Side-chain edits in a minibinder against ribosomal protein bS16

The target was the bacterial small ribosomal subunit protein bS16.

Target sequence: MVKIKLRRMGKKKEPSFRLIVIDGRKQPKSSYIESLGYYNPRSEKENLSVDMERLEYWLRNGAQPTESVKNLINKLKSKEVTQ

Starting binder sequence: GAEFRIVEARVRERKDGVNLYLEAFERRGSRLILRIPRLRFSSLEQMKRVFRYLGVSSPEEIVRKFRAENLSREELERLLRRLAEEFGFEFTAQ

Predicted structure:
Amino acid sequence: MVKIKLRRMGKKKEPSFRLIVIDGRKQPKSSYIESLGYYNPRSEKENLSVDMERLEYWLRNGAQPTESVKNLINKLKSKEVTQ
Amino acid sequence: GAEFRIVEARVRERKDGVNLYLEAFERRGSRLILRIPRLRFSSLEQMKRVFRYLGVSSPEEIVRKFRAENLSREELERLLRRLAEEFGFEFTAQ
Repeated sequence: MVKIKLRRMGKKKEPSFRLIVIDGRKQPKSSYIESLGYYNPRSEKENLSVDMERLEYWLRNGAQPTESVKNLINKLKSKEVTQ
Repeated sequence: GAEFRIVEARVRERKDGVNLYLEAFERRGSRLILRIPRLRFSSLEQMKRVFRYLGVSSPEEIVRKFRAENLSREELERLLRRLAEEFGFEFTAQ
């Protein structure tokens, strides 16, 4: 099962996440299939960067987002869709 | 959608003033990027004077105004720099 998850990369007080596609049957620290971007919730600069074309590709092909990724996707789509 | 779009505004009071953060999405090819331009006012009163000049009374109204005007990133930054000079607040593009 292919999953889309946020992998923690930063320090405890400065969280940084990489949005990755990974084989969910492999060990947790295994190499990922593809990196889709990053999310730095406390950064005052580029807070988030996501390759939307690659994200949609994996979703169409059955990759399963974690709950945190679902929340992020919903947030992005709700903000993007407004006129 | 638009290449650059304000999606949310937040006000944060500080010891030395009031910050207004404008969250914006920017599209760069297939990439979606969140940018957070910042206005730093010396006081809440200064921010309210700028809001009054713009014809808005809240952060939510400023978001609606800027989205309706559909300004490019450069156009919005030019406007905010002009206002910063006129009213004496600081503007930092992200």

Nothing was measured experimentally; all structures and binding effects are computational predictions.

1. For E23Q, predicted binding was higher. On the binder's second strand, Glu23 had formed a salt bridge with target Lys79, whereas Gln23 hydrogen-bonded to that lysine and lay against it. A neutral amide evidently sufficed, although third-strand contacts also shifted, leaving the cause uncertain. This variant became the parent, the best design so far and the basis for further edits.

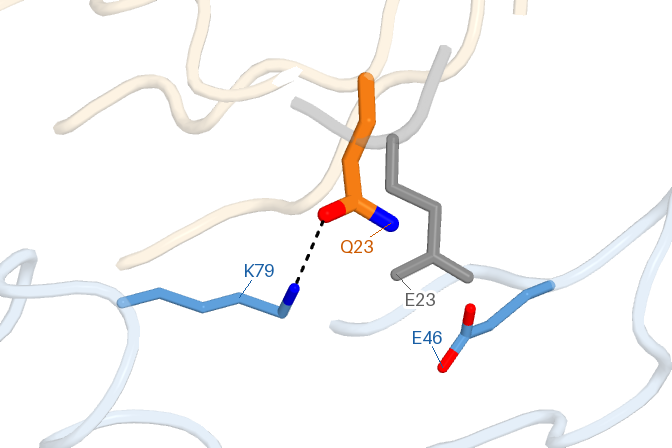
E23Q with target Glu46 and Lys79, the old side chain in gray, the new in orange and target residues in blue. The close-ups each come from a single predicted structure, whose polar contacts are dashed; only those that persist from model to model count as bonds in the text.

2. The V7T/Q23D variant was predicted to perform far worse than the parent. Binder Val7, on the first strand, had grazed target Lys79 and Val81. Aspartate may be too short to replace the Gln23 contact with Lys79, but no reliable complex emerged to separate the two edits.

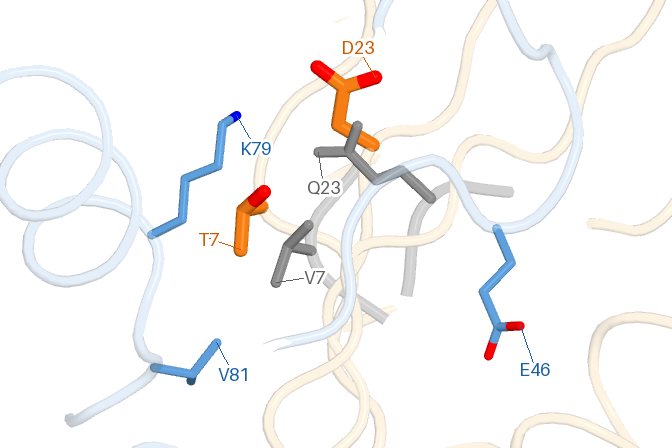
Q23D and V7T with target Glu46, Lys79 and Val81.

3. The binder with F25Y, S30Y and L32Q was a much weaker predicted hit and could not be placed confidently. Its Phe25 and third-strand Leu32 had covered target Leu76 and Val81, with Leu32 also reaching Met52, while loop residue Ser30 had hydrogen-bonded to target Asp51. Polar groups on the hydrophobic patch, or crowding at the loop, could explain the loss.

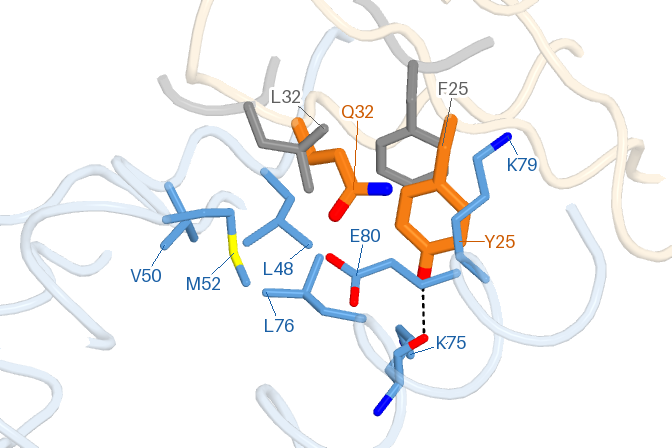
L32Q and F25Y with target Leu48, Val50, Met52, Lys75, Leu76, Lys79 and Glu80.

4. The F25L/Q94N variant was predicted to be a stronger binder and became the parent. Binder Leu25 rested on target Glu80, where phenylalanine had met Leu76, Lys79 and Val81. At the binder's C-terminus, Asn94 exchanged a hydrogen bond to the target's Glu46 backbone for one to Glu44 and also touched Lys45. The aromatic ring was dispensable, but either edit could have supplied the gain.

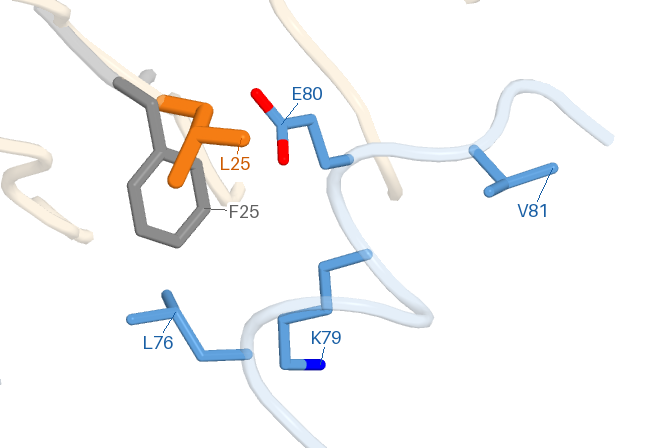
F25L with target Leu76, Lys79, Glu80 and Val81.

5. With S30V, L32A and I33K, the modelled association deteriorated sharply, leaving no dependable pose. Binder Ile33 had lain against target Glu46. Valine cannot reproduce the Ser30 side-chain hydrogen bond to target Asp51, and alanine would probably leave a gap over target Met52 and Leu76, though the individual costs are unknown.

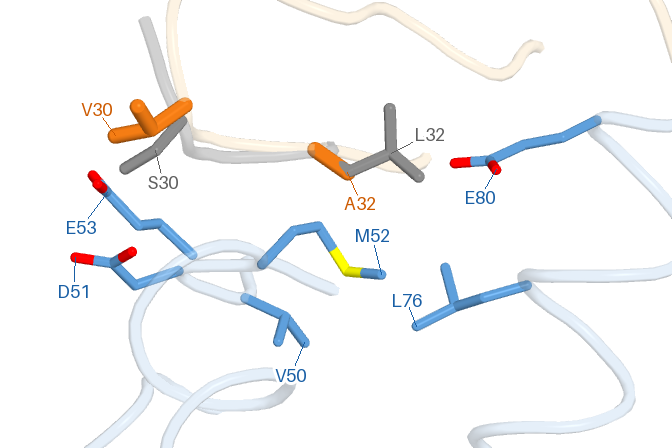
L32A and S30V with target Val50, Asp51, Met52, Glu53, Leu76 and Glu80.

6. For I36G, predicted binding was lower. In the loop after the binder's third strand, Ile36 had packed against target Glu44 and Asn47 and made a backbone hydrogen bond with Glu44. Glycine only brushed target Lys45, and binder Asn94 also lost Glu44. In this parent, the loop's hold apparently went without adequate replacement.

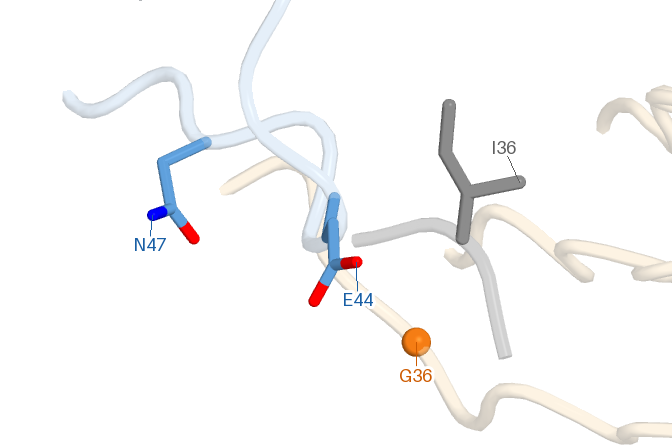
I36G with target Glu44 and Asn47.

7. The R5K/L32E variant performed far worse than the parent in prediction, yielding no trustworthy complex. Binder Arg5, on the first strand, had hydrogen-bonded to target Thr82 and the Glu80 backbone. Lysine offers fewer hydrogen-bond donors, while glutamate at position 32 would put a charge against target Met52 and Leu76. Both are plausible penalties.

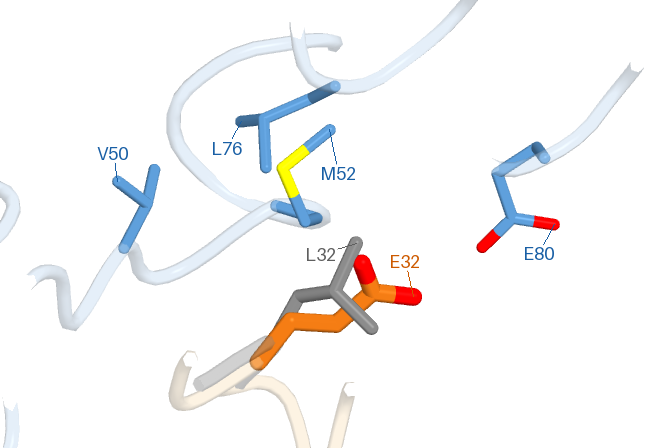
L32E with target Val50, Met52, Leu76 and Glu80.

8. The binder with R35K and R67V was a weaker predicted hit. On its third strand, Lys35 still touched target Glu46 but lacked the arginine's salt bridge. On its second helix, Val67 lost the hydrogen bond and packing with target Thr82. Both changes may have sacrificed the reach of arginine.

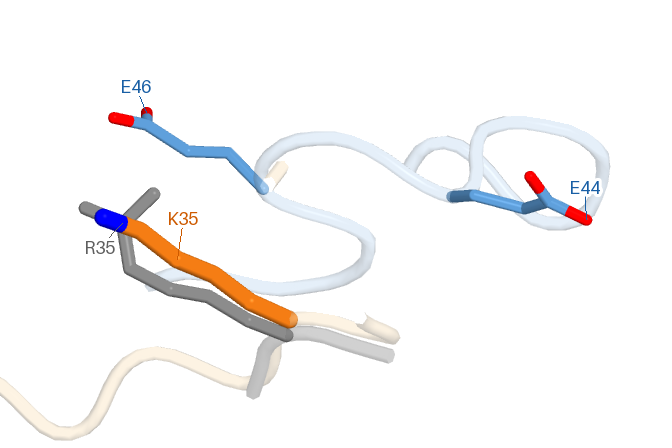
R35K with target Glu44 and Glu46.

9. The R5H/R67A variant was expected to bind more weakly than the parent. Neither new residue kept a steady contact, whereas both binder arginines had hydrogen-bonded to target Thr82, and Arg5 also to the Glu80 backbone. Shorter side chains probably could not reach the target's C-terminal end.

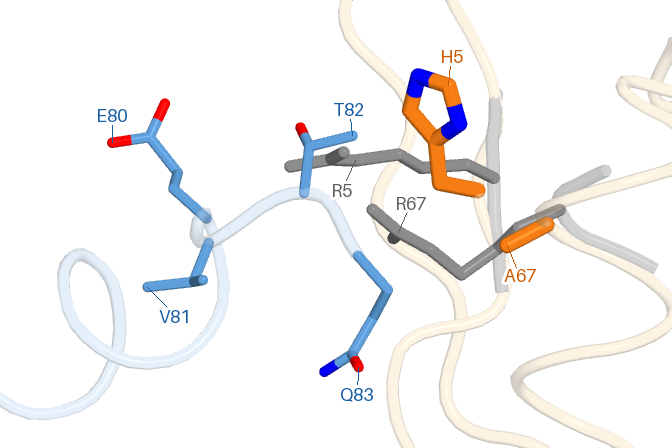
R5H and R67A with target Glu80, Val81, Thr82 and Gln83.

10. With S30K and R31I, the computed association worsened greatly, and the binder's placement became uncertain. Its Ser30 had hydrogen-bonded to target Asp51, and Arg31 to target Ser49 while lying against Asp51. A long lysine and a nonpolar isoleucine presumably could not together maintain these bonds along the target's strand.

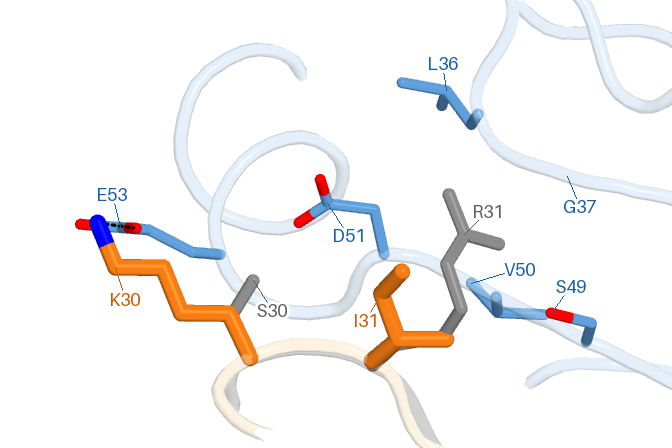
S30K and R31I with target Leu36, Gly37, Ser49, Val50, Asp51 and Glu53.

11. For R38E, predicted binding fell. On the binder's fourth strand, Arg38 had only skimmed target Glu44. Glu38 formed a salt bridge with target Lys45, and binder Arg10 gained one with Glu44. However, binder Ile33 and Arg35 lost packing against target Glu46, and Leu34 lost its backbone bond to target Asn47, perhaps outweighing the new charge pairs.

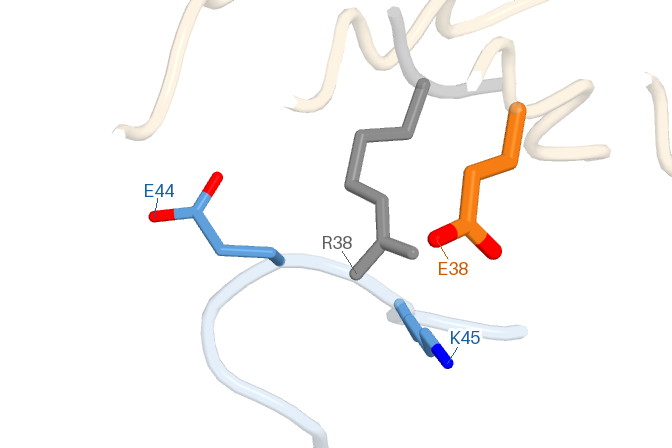
R38E with target Glu44 and Lys45.

12. The I33T/I36G/R38E variant was predicted to outperform the parent and replaced it. Binder Thr33 hydrogen-bonded to target Ser49, where isoleucine had leaned on Glu46. Gly36 made no lasting contact, but Glu38 paired with target Lys45, and binder Arg10 and Arg12 engaged target Glu44. Since I36G and R38E had each been unfavorable alone, the benefit depended on context. Thr33 may have secured the strand while the charged contacts reorganized, but it was never tested alone.

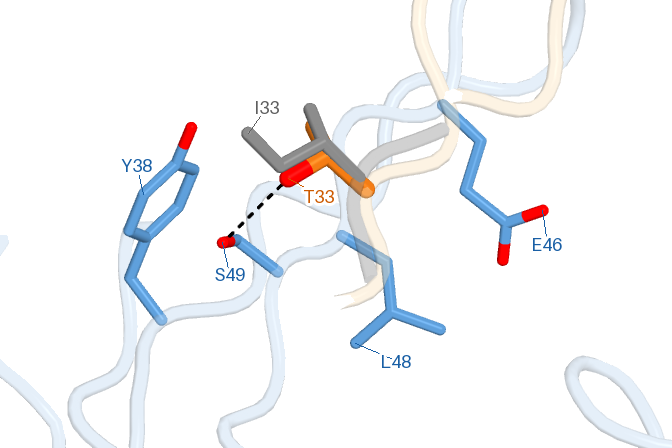
I33T with target Tyr38, Glu46, Leu48 and Ser49.

13. The binder with R35H and K48R was a comparable predicted hit, and the parent was retained. Its Arg35 now packed against target Asn47 without a salt bridge, so the fainter touch of histidine probably cost little. Binder position 48, on the first helix, had no steady target contact with either side chain.

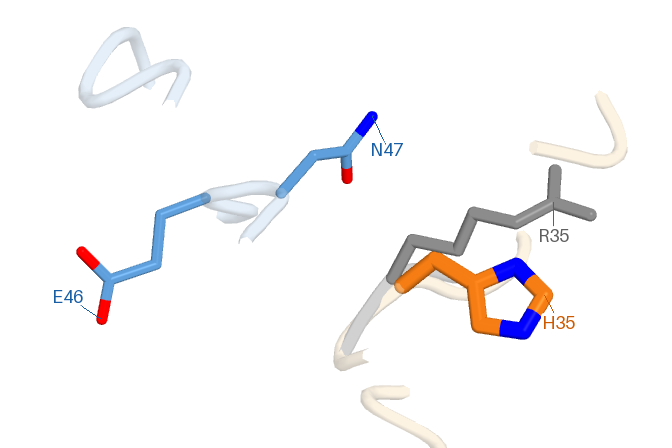
R35H with target Glu46 and Asn47.

14. The V7T/L25H variant was predicted to be a weaker binder. Its Thr7 lost a marginal contact with target Lys79, while His25 packed against both Lys79 and Glu80. The salt bridge from binder Arg10 to target Glu44 also disappeared. That loss, or greater polarity beside the hydrophobic patch, may have offset the added packing.

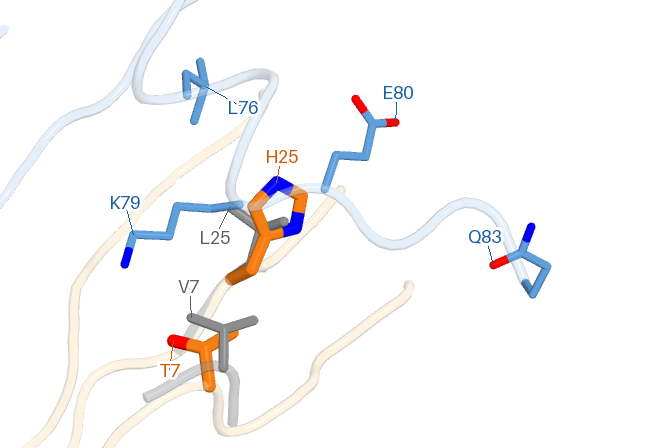
L25H and V7T with target Leu76, Lys79, Glu80 and Gln83.

15. With Y21P and Q23R, the modelled association declined steeply. Binder Tyr21 had covered target Glu44 and Lys45; proline retained only Glu44 and may have distorted the second strand. Arg23 traded a hydrogen bond to the target's Glu46 backbone for a salt bridge with Glu44. Meanwhile, binder Arg10 lost its bonds to target Ser43 and Glu44, and Thr33 its bond to Ser49.

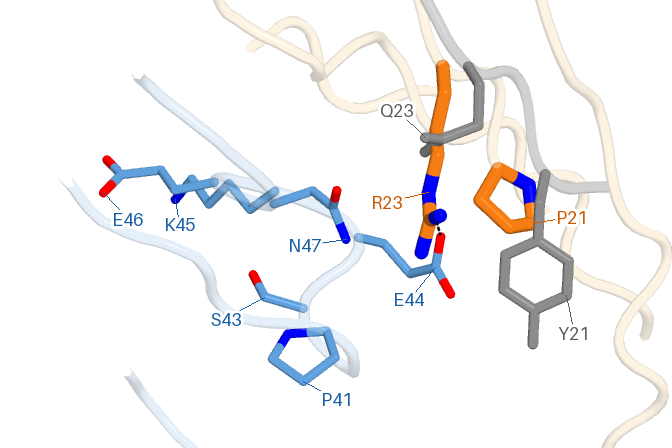
Q23R and Y21P with target Pro41, Ser43, Glu44, Lys45, Glu46 and Asn47.

16. For R27F, R31K and E38K together, predicted binding was much lower. Binder Phe27 touched target Met52 but surrendered the salt bridge to Glu80, Lys31 lost the hydrogen bond to target Ser49, and Lys38 could not pair with target Lys45. Binder Arg10 and Arg12 also lost their salt bridges to Glu44. The decline probably reflected this broad loss of polar partners.

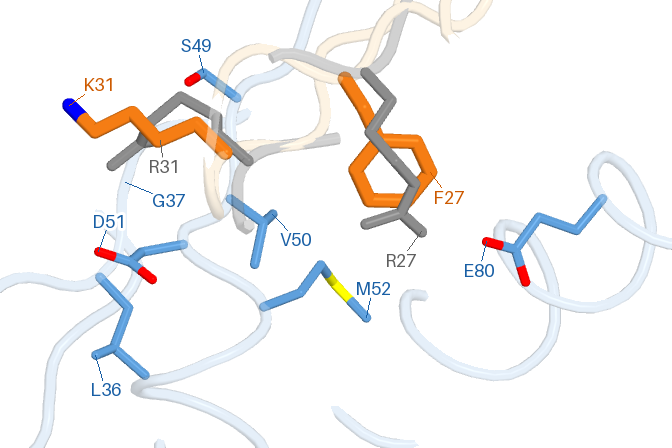
R31K and R27F with target Leu36, Gly37, Ser49, Val50, Asp51, Met52 and Glu80.

17. The R35H/P37Y variant was predicted to perform on par with the parent, which was kept. Binder His35 lightly touched target Glu46 and Asn47, and Tyr37, replacing a loop proline with no steady contact, just reached target Lys45. Such peripheral contacts apparently mattered little.

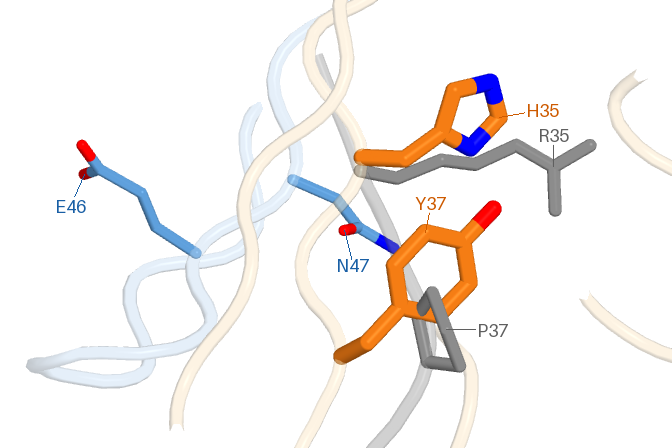
R35H and P37Y with target Glu46 and Asn47.

The best design came from step 12 and carried E23Q, F25L, I33T, I36G, R38E and Q94N. It was predicted to bind far better than the starting design, with a confidently modelled interface.

Final binder sequence: GAEFRIVEARVRERKDGVNLYLQALERRGSRLTLRGPELRFSSLEQMKRVFRYLGVSSPEEIVRKFRAENLSREELERLLRRLAEEFGFEFTAN

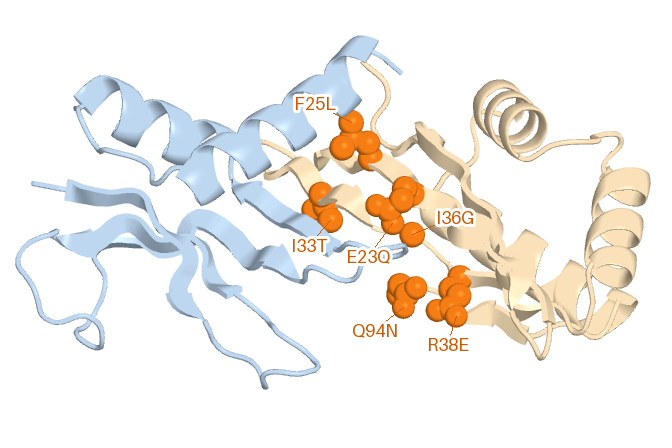
The final complex, with the target pale blue, the binder pale orange and side chains differing from the start as orange spheres.

The predictions favor a binder whose residues 30 to 34 run alongside target Leu48 to Met52, joined by backbone hydrogen bonds. Along this stretch they favor a small hydroxyl side chain at 30 for target Asp51, arginine at 31 and threonine at 33 for target Ser49, and leucine at 32 over target Met52 and Leu76. Every variant altering position 30, 31 or 32 fared far worse, although each contained several edits.

On the flanks, the models favor neutral glutamine at binder position 23, leucine at 25, Arg27 opposite target Glu80, and long hydrogen-bond donors at 5 and 67 for the target's C-terminal end. At the target's charged loop, they favor binder Arg10 and Arg12 against Glu44, Tyr21 across Glu44 and Lys45, and Glu38 against Lys45. Glu38 and Gly36 were beneficial only as a set with Thr33. In that setting, binder positions 35, 37 and 48 tolerated the changes tried. The predictions argue against polar or undersized residues at 32, proline in the second strand, and new salt bridges gained at the expense of existing strand contacts.